How does an antibody hold a surface where charged and greasy groups sit side by side? The site on this target, a gamma-glutamylcyclotransferase from Campylobacterota, combined exposed aromatic rings and strand backbone with arginines and carboxylates. A binder had to cover the nonpolar parts without stranding the charges, which give up water at a cost.

The target sequence was: MRKEYLFVYGTLKRDFNHPMHKILEKYALFAGEGFVYGKLYKISWYPGLKLSLHKKDKVYGEVYLLKNPKKVFEILDRYEECSKRFSVKEYKRVKIYISTPRIKLKGWIYKYIKKTSANLRINSGVF

The starting antibody Fv, with its heavy and light variable domains, was: VH: QVQLVQSGAEVKKPGASVKVSCKASGYTNTFFYMHWVRQAPGQGLEWIGKIFYPAGITHFNQKFEDRATLTVDRSTSTVYMELSSLRSEDTAVYYCAKEENGALAYWGQGTTVTVSS VL: DIQMTQSPSSLSASVGDRVTITCRTSGNVNKILAWYQQKPGKAPKLLIYNANNLEDAVPSRFSGSGSGTDYTLTISSLQPEDFATYYCQHGRFRPWTFGGGTKVEIK

Predicted complex (target, then binder):
Amino acid sequence: MRKEYLFVYGTLKRDFNHPMHKILEKYALFAGEGFVYGKLYKISWYPGLKLSLHKKDKVYGEVYLLKNPKKVFEILDRYEECSKRFSVKEYKRVKIYISTPRIKLKGWIYKYIKKTSANLRINSGVF
Amino acid sequence: QVQLVQSGAEVKKPGASVKVSCKASGYTNTFFYMHWVRQAPGQGLEWIGKIFYPAGITHFNQKFEDRATLTVDRSTSTVYMELSSLRSEDTAVYYCAKEENGALAYWGQGTTVTVSS
Amino acid sequence: DIQMTQSPSSLSASVGDRVTITCRTSGNVNKILAWYQQKPGKAPKLLIYNANNLEDAVPSRFSGSGSGTDYTLTISSLQPEDFATYYCQHGRFRPWTFGGGTKVEIK
């Protein structure tokens, strides 16, 4: 059985208490804190992540071990891709290295695919 | 081999402030939450708050939000907890603790703070 | 705030007994629940994280189980060194909260 991980950096974090977090409650297990190399932007009431090759660009979030990856992605792909606009895709799911306190692991994230403005960057890397 | 070493015991009068230090070593990276937890004599454990070491972002138990301050000095690998407007019920052992996997995996030795008139 | 109801508050048992301590939460903590052992004058020691994961160097007689709002710490064969107070704690929501503790005394 292959382990699959999801990295969340916005409204799906445990403390944010968004209704879609219930999908993680049902189909995933909290696996701790982590970060990825990227830039975090305020899109609206929710953030977006752009990947970065620069080691100083970090986005912090939470790692979840997926008990049922197919079900989770079936639901979240639809939510992240279409939930905010008229069939307009804002996010793409990609697999990248996630840094955790003890190891680096390969896992999934939803990166933002629309244009962003530098003045909307969240420089702390924490939403 | 993570180690958390706290500053020594403090005796304070009501209305004063106390600042407790927690020096961290032995970790392999700098991204973690440091938590503060206290225990009054003969009582259970009470969460005060946490600070995200890399960014200094803090979260507090609402009970302490107006009196507690958490800071980090990355040059000395030290986290500080300051509690102001002390009362006799603030007499407790204060612990720093490093989070891993949603739990407090490493604890300092504790700092006794006594508040008496 | 999530309220943590730990039971029993104290118990006495003999060496070799199976001991079970329960922790009920007022809301779903999604297995983000830890168990700690604390001996007098010492800091708490993590035993179990994520409900059922044994922390390194913790004896295998300790185990955790549960989900949702109901969690259990079990000591399969109580030893003299297990005299201590045990706490549950959730890390799902802020504030983090602890159970009231269970004092285990060896007969």
């Amino acid at each position: 059985m292959r382990k699959e991980y999801l990295f969340v950096y916005g409204t799906l974090k445990r403390d944010f208490n968004h209704p879609m977090h219930k999908i993680l409650e049902k189909y995933a297990l909290f696996a701790g804190e982590g970060f990825v190399y990227g830039k975090l932007y305020k899109i609206s009431w929710y953030p977006g992540l752009k990947l970065s090759l620069h080691k100083k660009d970090k986005v912090y979030g939470e790692v979840y071990l997926l008990k049922n990856p197919k079900k989770v992605f079936e639901i979240l792909d639809r939510y992240e891709e279409c939930s905010k606009r008229f069939s307009v895709k804002e996010y793409k799911r990609v697999k990248i290295y996630i840094s955790t306190p003890r190891i680096k692991l390969k896992g999934w994230i939803y990166k933002y695919i629309k244009k962003t403005s530098a003045n909307l960057r969240i420089n702390s890397g924490v939403f | 081999q993570v180690q958390l070493v706290q500053s020594g015991a403090e005796v304070k009068k009501p209305g004063a402030s106390v600042k407790v230090s927690c020096k961290a070593s032995g970790y392999t990276n700098t991204f973690f939450y440091m938590h503060w937890v206290r225990q009054a004599p003969g009582q259970g454990l009470e969460w005060i708050g946490k600070i995200f070491y890399p960014a200094g972002i803090t979260h507090f138990n609402q009970k302490f939000e107006d009196r507690a301050t958490l800071t980090v000095d990355r040059s000395t690998s030290t986290v500080y907890m300051e509690l102001s407007s002390l009362r006799s019920e603030d007499t407790a052992v204060y612990y720093c603790a490093k989070e891993e996997n949603g739990a407090l995996a490493y604890w300092g030795q504790g700092t006794t703070v006594t508040v008496s008139s | 705030d999530i309220q943590m109801t730990q039971s029993p508050s104290s118990l006495s048992a003999s060496v070799g007994d199976r001991v079970t301590i329960t922790c009920r939460t007022s809301g779903n903590v999604n297995k983000i629940l830890a168990w700690y052992q604390q001996k007098p004058g010492k800091a708490p020691k993590l035993l179990i994280y994520n409900a059922n994961n044994l922390e390194d160097a913790v004896p295998s007689r300790f185990s955790g189980s549960g989900s949702g709002t109901d969690y259990t710490l079990t000591i399969s064969s109580l030893q003299p060194e297990d005299f201590a107070t045990y706490y549950c704690q959730h890390g799902r929501f802020r504030p983090w909260t602890f159970g009231g503790g269970t004092k285990v005394e060896i007969k």

Residues were numbered sequentially along each chain, with no antibody numbering scheme. Every structure, and every verdict on whether binding rose, fell or held, came from computation rather than measurement.

In the starting model, the heavy chain laid Phe31 and Phe52 against the region around the target's Tyr60, while its glutamates paired with target arginines. The light chain covered the target's Phe30 and offered arginines to the target's Asp15 and Glu25.

The first mutant put phenylalanine in place of heavy Ile57, and predicted binding went down sharply. The isoleucine, in CDR-H2, had packed against the target's Val126. The mutant could not be placed on the target with confidence, so there were no new contacts to read. Perhaps a broad, rigid ring did not fit where a smaller branched side chain had.

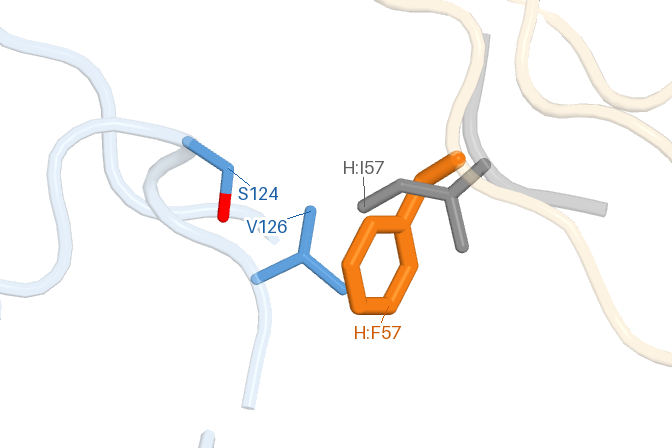
Phenylalanine in place of heavy Ile57 near the target's Ser124 and Val126, with the old side chain gray, the new one orange and target residues blue. The close-ups each come from a single predicted structure, whose polar contacts are dashed; some don't hold up in repeat predictions, and the text doesn't count them.

Arginine in place of light Lys31 seemed to enhance affinity in the prediction. Both side chains, in CDR-L1, only grazed the target's Leu29. Elsewhere, heavy Asn29 gained packing on the target's Pro101 and light Phe93 on its Asn17, while light Arg92 lost a hydrogen bond to its His21. The edit kept the positive charge, and its own contacts did not explain the gain. It was carried forward in the best design so far.

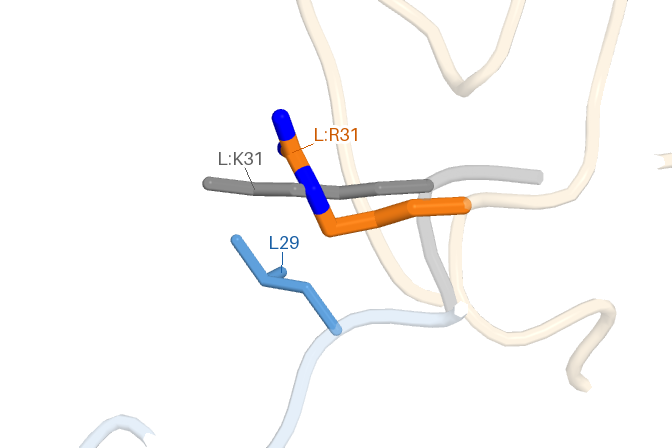
Arginine in place of light Lys31, beside the target's Leu29.

With methionine in place of heavy Phe52, computed affinity for the target decreased. The CDR-H2 ring had spanned the target's Tyr60 and Val126, whereas methionine reached only Tyr60. Heavy Ile57 traded the target's Ser124 for Tyr60, and heavy Phe31 lost its hold on that tyrosine. A flexible thioether was presumably a poor substitute for a flat ring that bridged the patch, so the phenylalanine stayed.

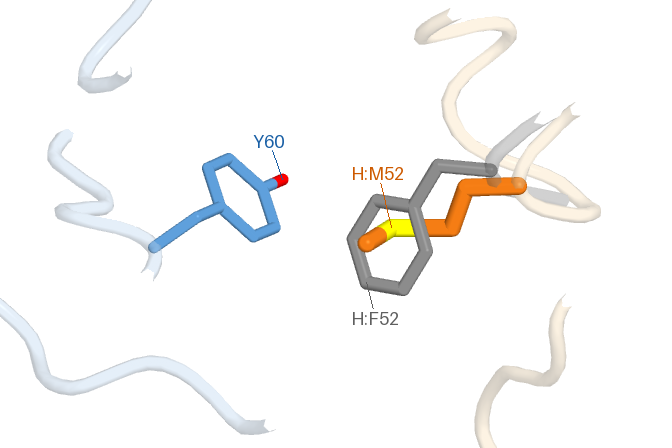
Methionine in place of heavy Phe52 near the target's Tyr60, with the old binder laid onto the new pose.

For valine in place of heavy Asn101, the prediction was improved binding relative to the best design so far. In CDR-H3, asparagine had hardly met the target's strand at Phe30, Ala31 and Gly32, and valine settled onto that whole stretch. Light Arg94 also gained a backbone hydrogen bond to the target's Asp15, though heavy Ile57 lost contact with Ser124. Alanine and glycine leave a shallow surface beside the ring, which probably suited a compact hydrophobe better than an amide seeking polar partners. Valine joined light Arg31 in the best design so far.

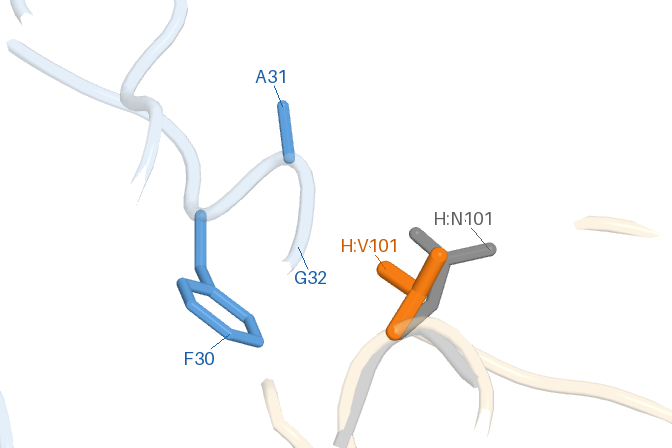
Valine in place of heavy Asn101, against the target's Phe30, Ala31 and Gly32.

The modelled complex bearing valine in place of heavy Asn29 was likely about as tight as that of the best design so far. This CDR-H1 asparagine had packed on the target's Pro101 and hydrogen bonded to its backbone, while valine made no lasting contact. An exposed hydrogen bond competes with water, which may be why losing it cost so little. The edit was not kept.

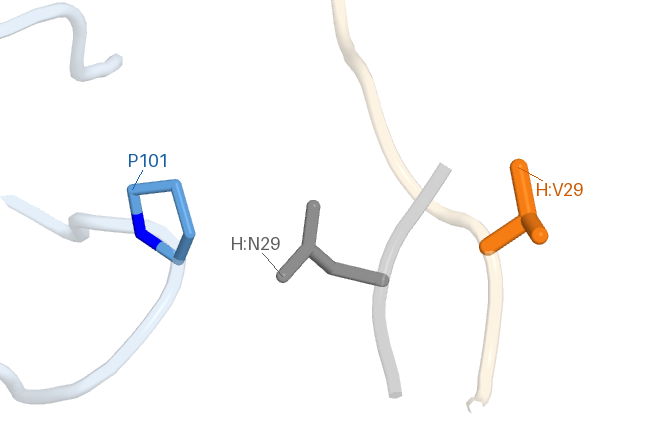
Valine in place of heavy Asn29, near the target's Pro101.

The mutant with glutamate in place of light Arg94 underperformed the best design so far in predicted binding. The CDR-L3 arginine had packed against the target's Asp15 and formed a salt bridge with it. Glutamate kept the backbone hydrogen bond but lost both of those contacts, and set one carboxylate near another. Exchanging attraction for repulsion was the likely cost, and arginine remained.

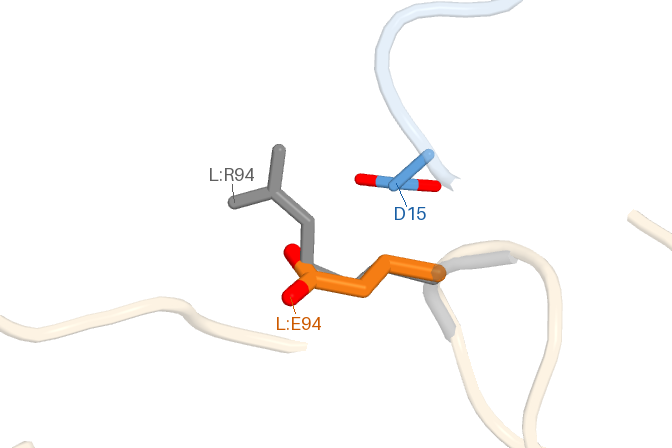
Glutamate in place of light Arg94, beside the target's Asp15.

When leucine went in place of light Ile32, binding was expected to go down. Both isomers packed from CDR-L1 on the target's Arg14 and Phe30. The differences appeared at the target's Asp15, where light Arg94 lost its packing and backbone hydrogen bond and light Phe93 gained contact. Moving the branch along the side chain may have shifted how the neighboring loop sat, although the contacts left the cause uncertain. The edit was dropped.

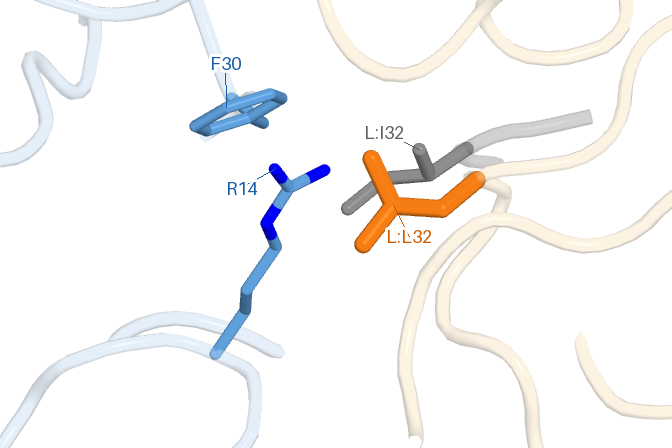
Leucine in place of light Ile32, with the target's Arg14 and Phe30.

Arginine in place of light Gly91 seemed to diminish modelled affinity greatly. Glycine had used its backbone, in CDR-L3, to hydrogen bond to the target's Arg14. No reliable arrangement emerged for the mutant complex. Such a close backbone approach plausibly left no room for a long side chain, especially one carrying the same charge as Arg14. Glycine was retained.

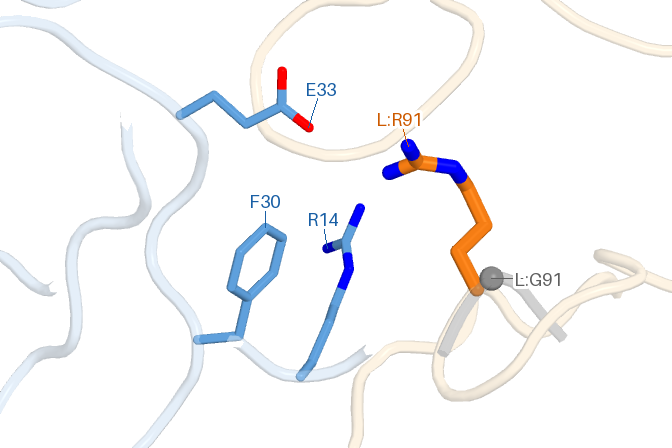
Arginine in place of light Gly91, near the target's Arg14, Phe30 and Glu33.

With glutamate in place of light Ile32, predicted affinity decreased by a large margin. Glutamate still touched the target's Phe30 and replaced the packing on Arg14 with a salt bridge, but heavy Glu99 lost its own bridge to that arginine. Heavy Lys50 also moved away from Arg14, and contacts rearranged around the target's Pro101 and Arg102, including a new bridge from light Glu55 to Arg102. So the edit had swapped Arg14's partner while putting a charge against an aromatic ring. Taken with the leucine result, this suggested that both the shape and the nonpolar character of isoleucine mattered, and it stayed.

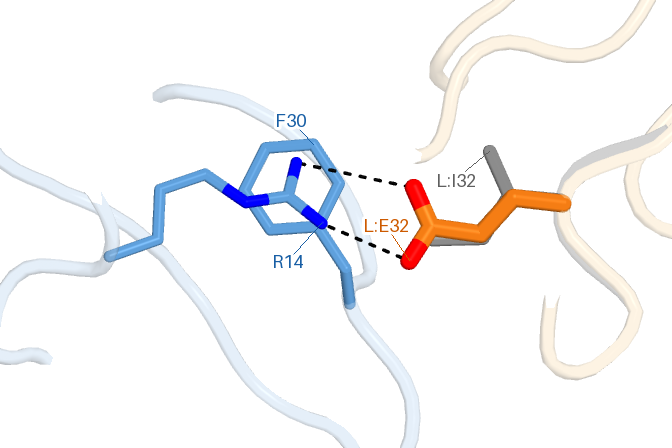
Glutamate in place of light Ile32 near the target's Arg14 and Phe30, with the old binder laid onto the new pose.

For arginine in place of heavy Phe31, computed binding was much weaker than for the best design so far. This CDR-H1 ring had rested across the target's Glu33, Gly34, Phe35, Tyr60, Thr100 and Pro101. The mutant gave no trustworthy model of the complex. The ring had probably served as an anchor, and a strongly hydrated guanidinium group could not take its place, even with Glu33 nearby. The edit was discarded.

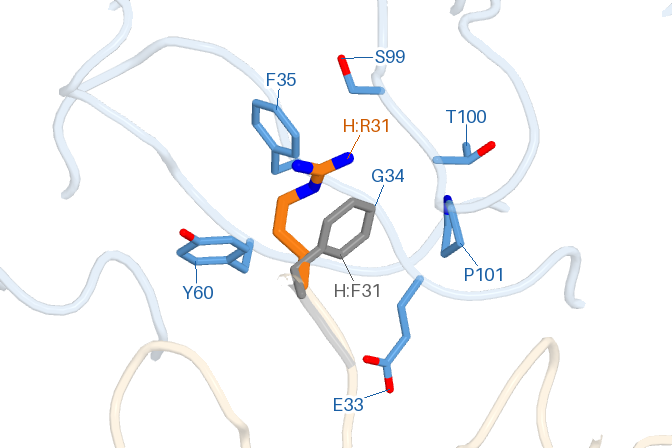
Arginine in place of heavy Phe31, among the target's Glu33, Gly34, Phe35, Tyr60, Ser99, Thr100 and Pro101.

The complex with glutamine in place of light Arg92 was predicted to be looser than that of the best design so far. From CDR-L3, arginine had packed on the target's Glu25 and formed a salt bridge with it. Glutamine instead hydrogen bonded to the target's His21 and the backbone of Arg14, and heavy Lys50 gained a bridge to Asp15. These new contacts apparently did not repay the loss at Glu25, so arginine was kept.

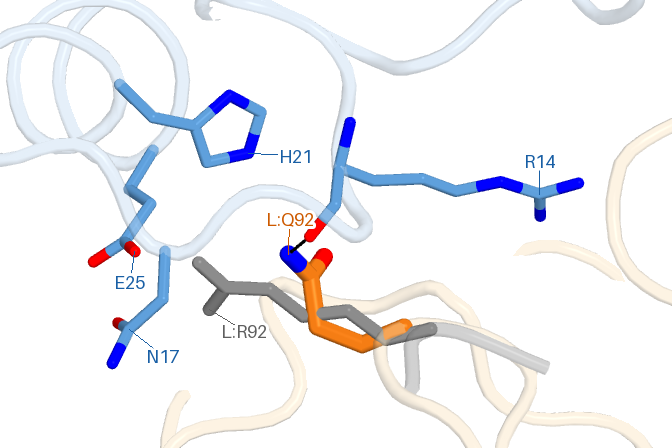
Glutamine in place of light Arg92, near the target's Arg14, Asn17, His21 and Glu25.

The mutant with methionine in place of light Arg31 roughly matched the best design so far in expected binding. By this stage, the arginine lay near the like charge of the target's Lys67. Methionine removed that pairing and packed on the target's Leu29, while heavy Phe31 lost contact with Glu33. Positive charge therefore seemed dispensable here, and the earlier gain over lysine remained unexplained. With no clear advantage for methionine, arginine stayed.

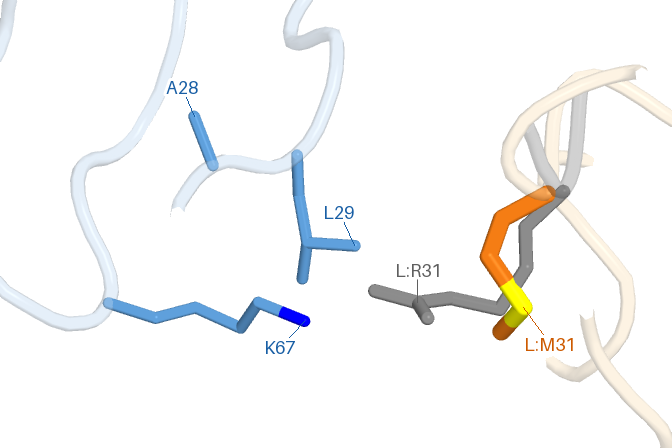
Methionine in place of light Arg31, near the target's Ala28, Leu29 and Lys67.

With asparagine in place of light Arg92, predicted binding went down. The short amide only brushed the target's Arg14, Asp15, His21 and Glu25, and the salt bridge to Glu25 disappeared. Light Asn28 lost its hydrogen bond to Glu25 and light Arg94 its backbone bond to Asp15, although heavy Lys50 again paired with Asp15. Both amides had now fallen short, suggesting that this position needed reach and positive charge. The edit was set aside.

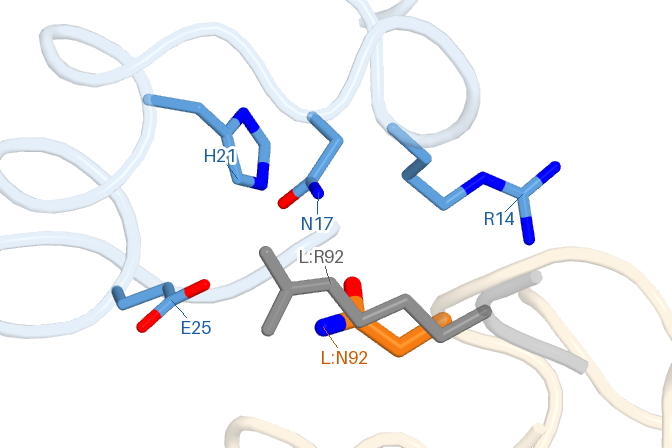
Asparagine in place of light Arg92, near the target's Arg14, Asn17, His21 and Glu25.

Valine in place of heavy Glu100 seemed to leave computed affinity about intact. The CDR-H3 glutamate had formed a salt bridge with the target's Arg102, whereas valine found no stable partner. Light Arg94 also lost its packing and backbone hydrogen bond to the target's Asp15. The bridge to Arg102 may have been worth little more than the water it displaced. The edit was not carried forward.

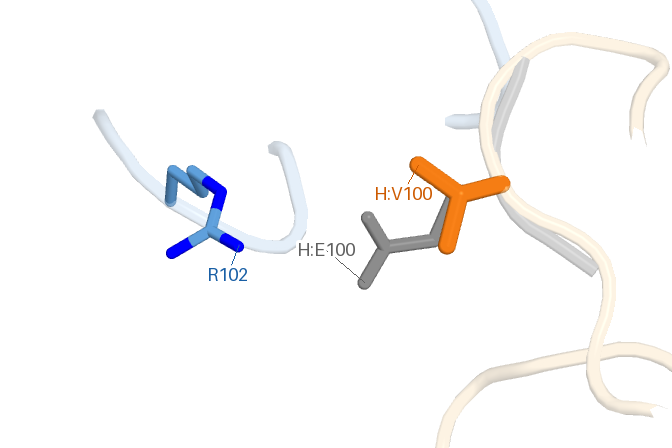
Valine in place of heavy Glu100, near the target's Arg102.

The best design overall thus carried arginine in place of light Lys31 and valine in place of heavy Asn101. Its interface was modelled with confidence, and it was predicted to bind far better than the starting antibody.

Its sequence was: VH: QVQLVQSGAEVKKPGASVKVSCKASGYTNTFFYMHWVRQAPGQGLEWIGKIFYPAGITHFNQKFEDRATLTVDRSTSTVYMELSSLRSEDTAVYYCAKEEVGALAYWGQGTTVTVSS VL: DIQMTQSPSSLSASVGDRVTITCRTSGNVNRILAWYQQKPGKAPKLLIYNANNLEDAVPSRFSGSGSGTDYTLTISSLQPEDFATYYCQHGRFRPWTFGGGTKVEIK

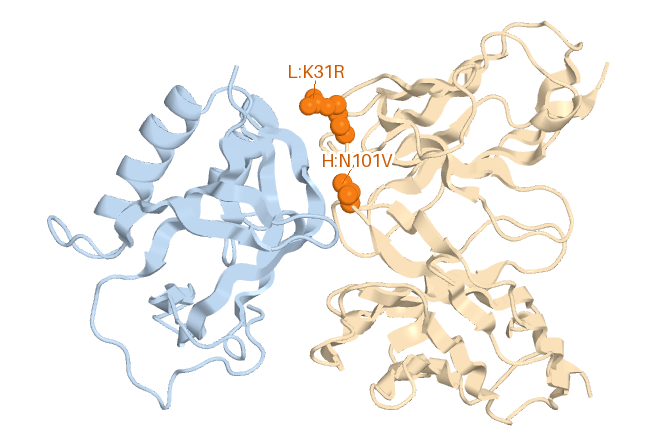
The whole final complex, with the target pale blue, the binder pale orange and the side chains that differ from the start as orange spheres.

So what did this target want? The predictions favored well-fitted nonpolar side chains: aromatic rings at heavy 31 and 52 around the target's Tyr60, isoleucine at heavy 57 against its Val126, valine at heavy 101 on its strand from Phe30 to Gly32, and isoleucine at light 32 against its Arg14 and Phe30. They favored arginines at light 92 and 94, facing the target's Glu25 and Asp15, and glycine at light 91 beside its Arg14. Heavy 29 and 100 tolerated valine, and light 31 did about as well with methionine as with arginine.

The predictions disfavored extra bulk at heavy 57 or light 91, charge at heavy 31 or light 32, and neutralizing light 92 or reversing the charge of light 94. Even conservative swaps at heavy 52 and light 32 carried a predicted cost, and a new salt bridge was no reason to give up a snug nonpolar fit.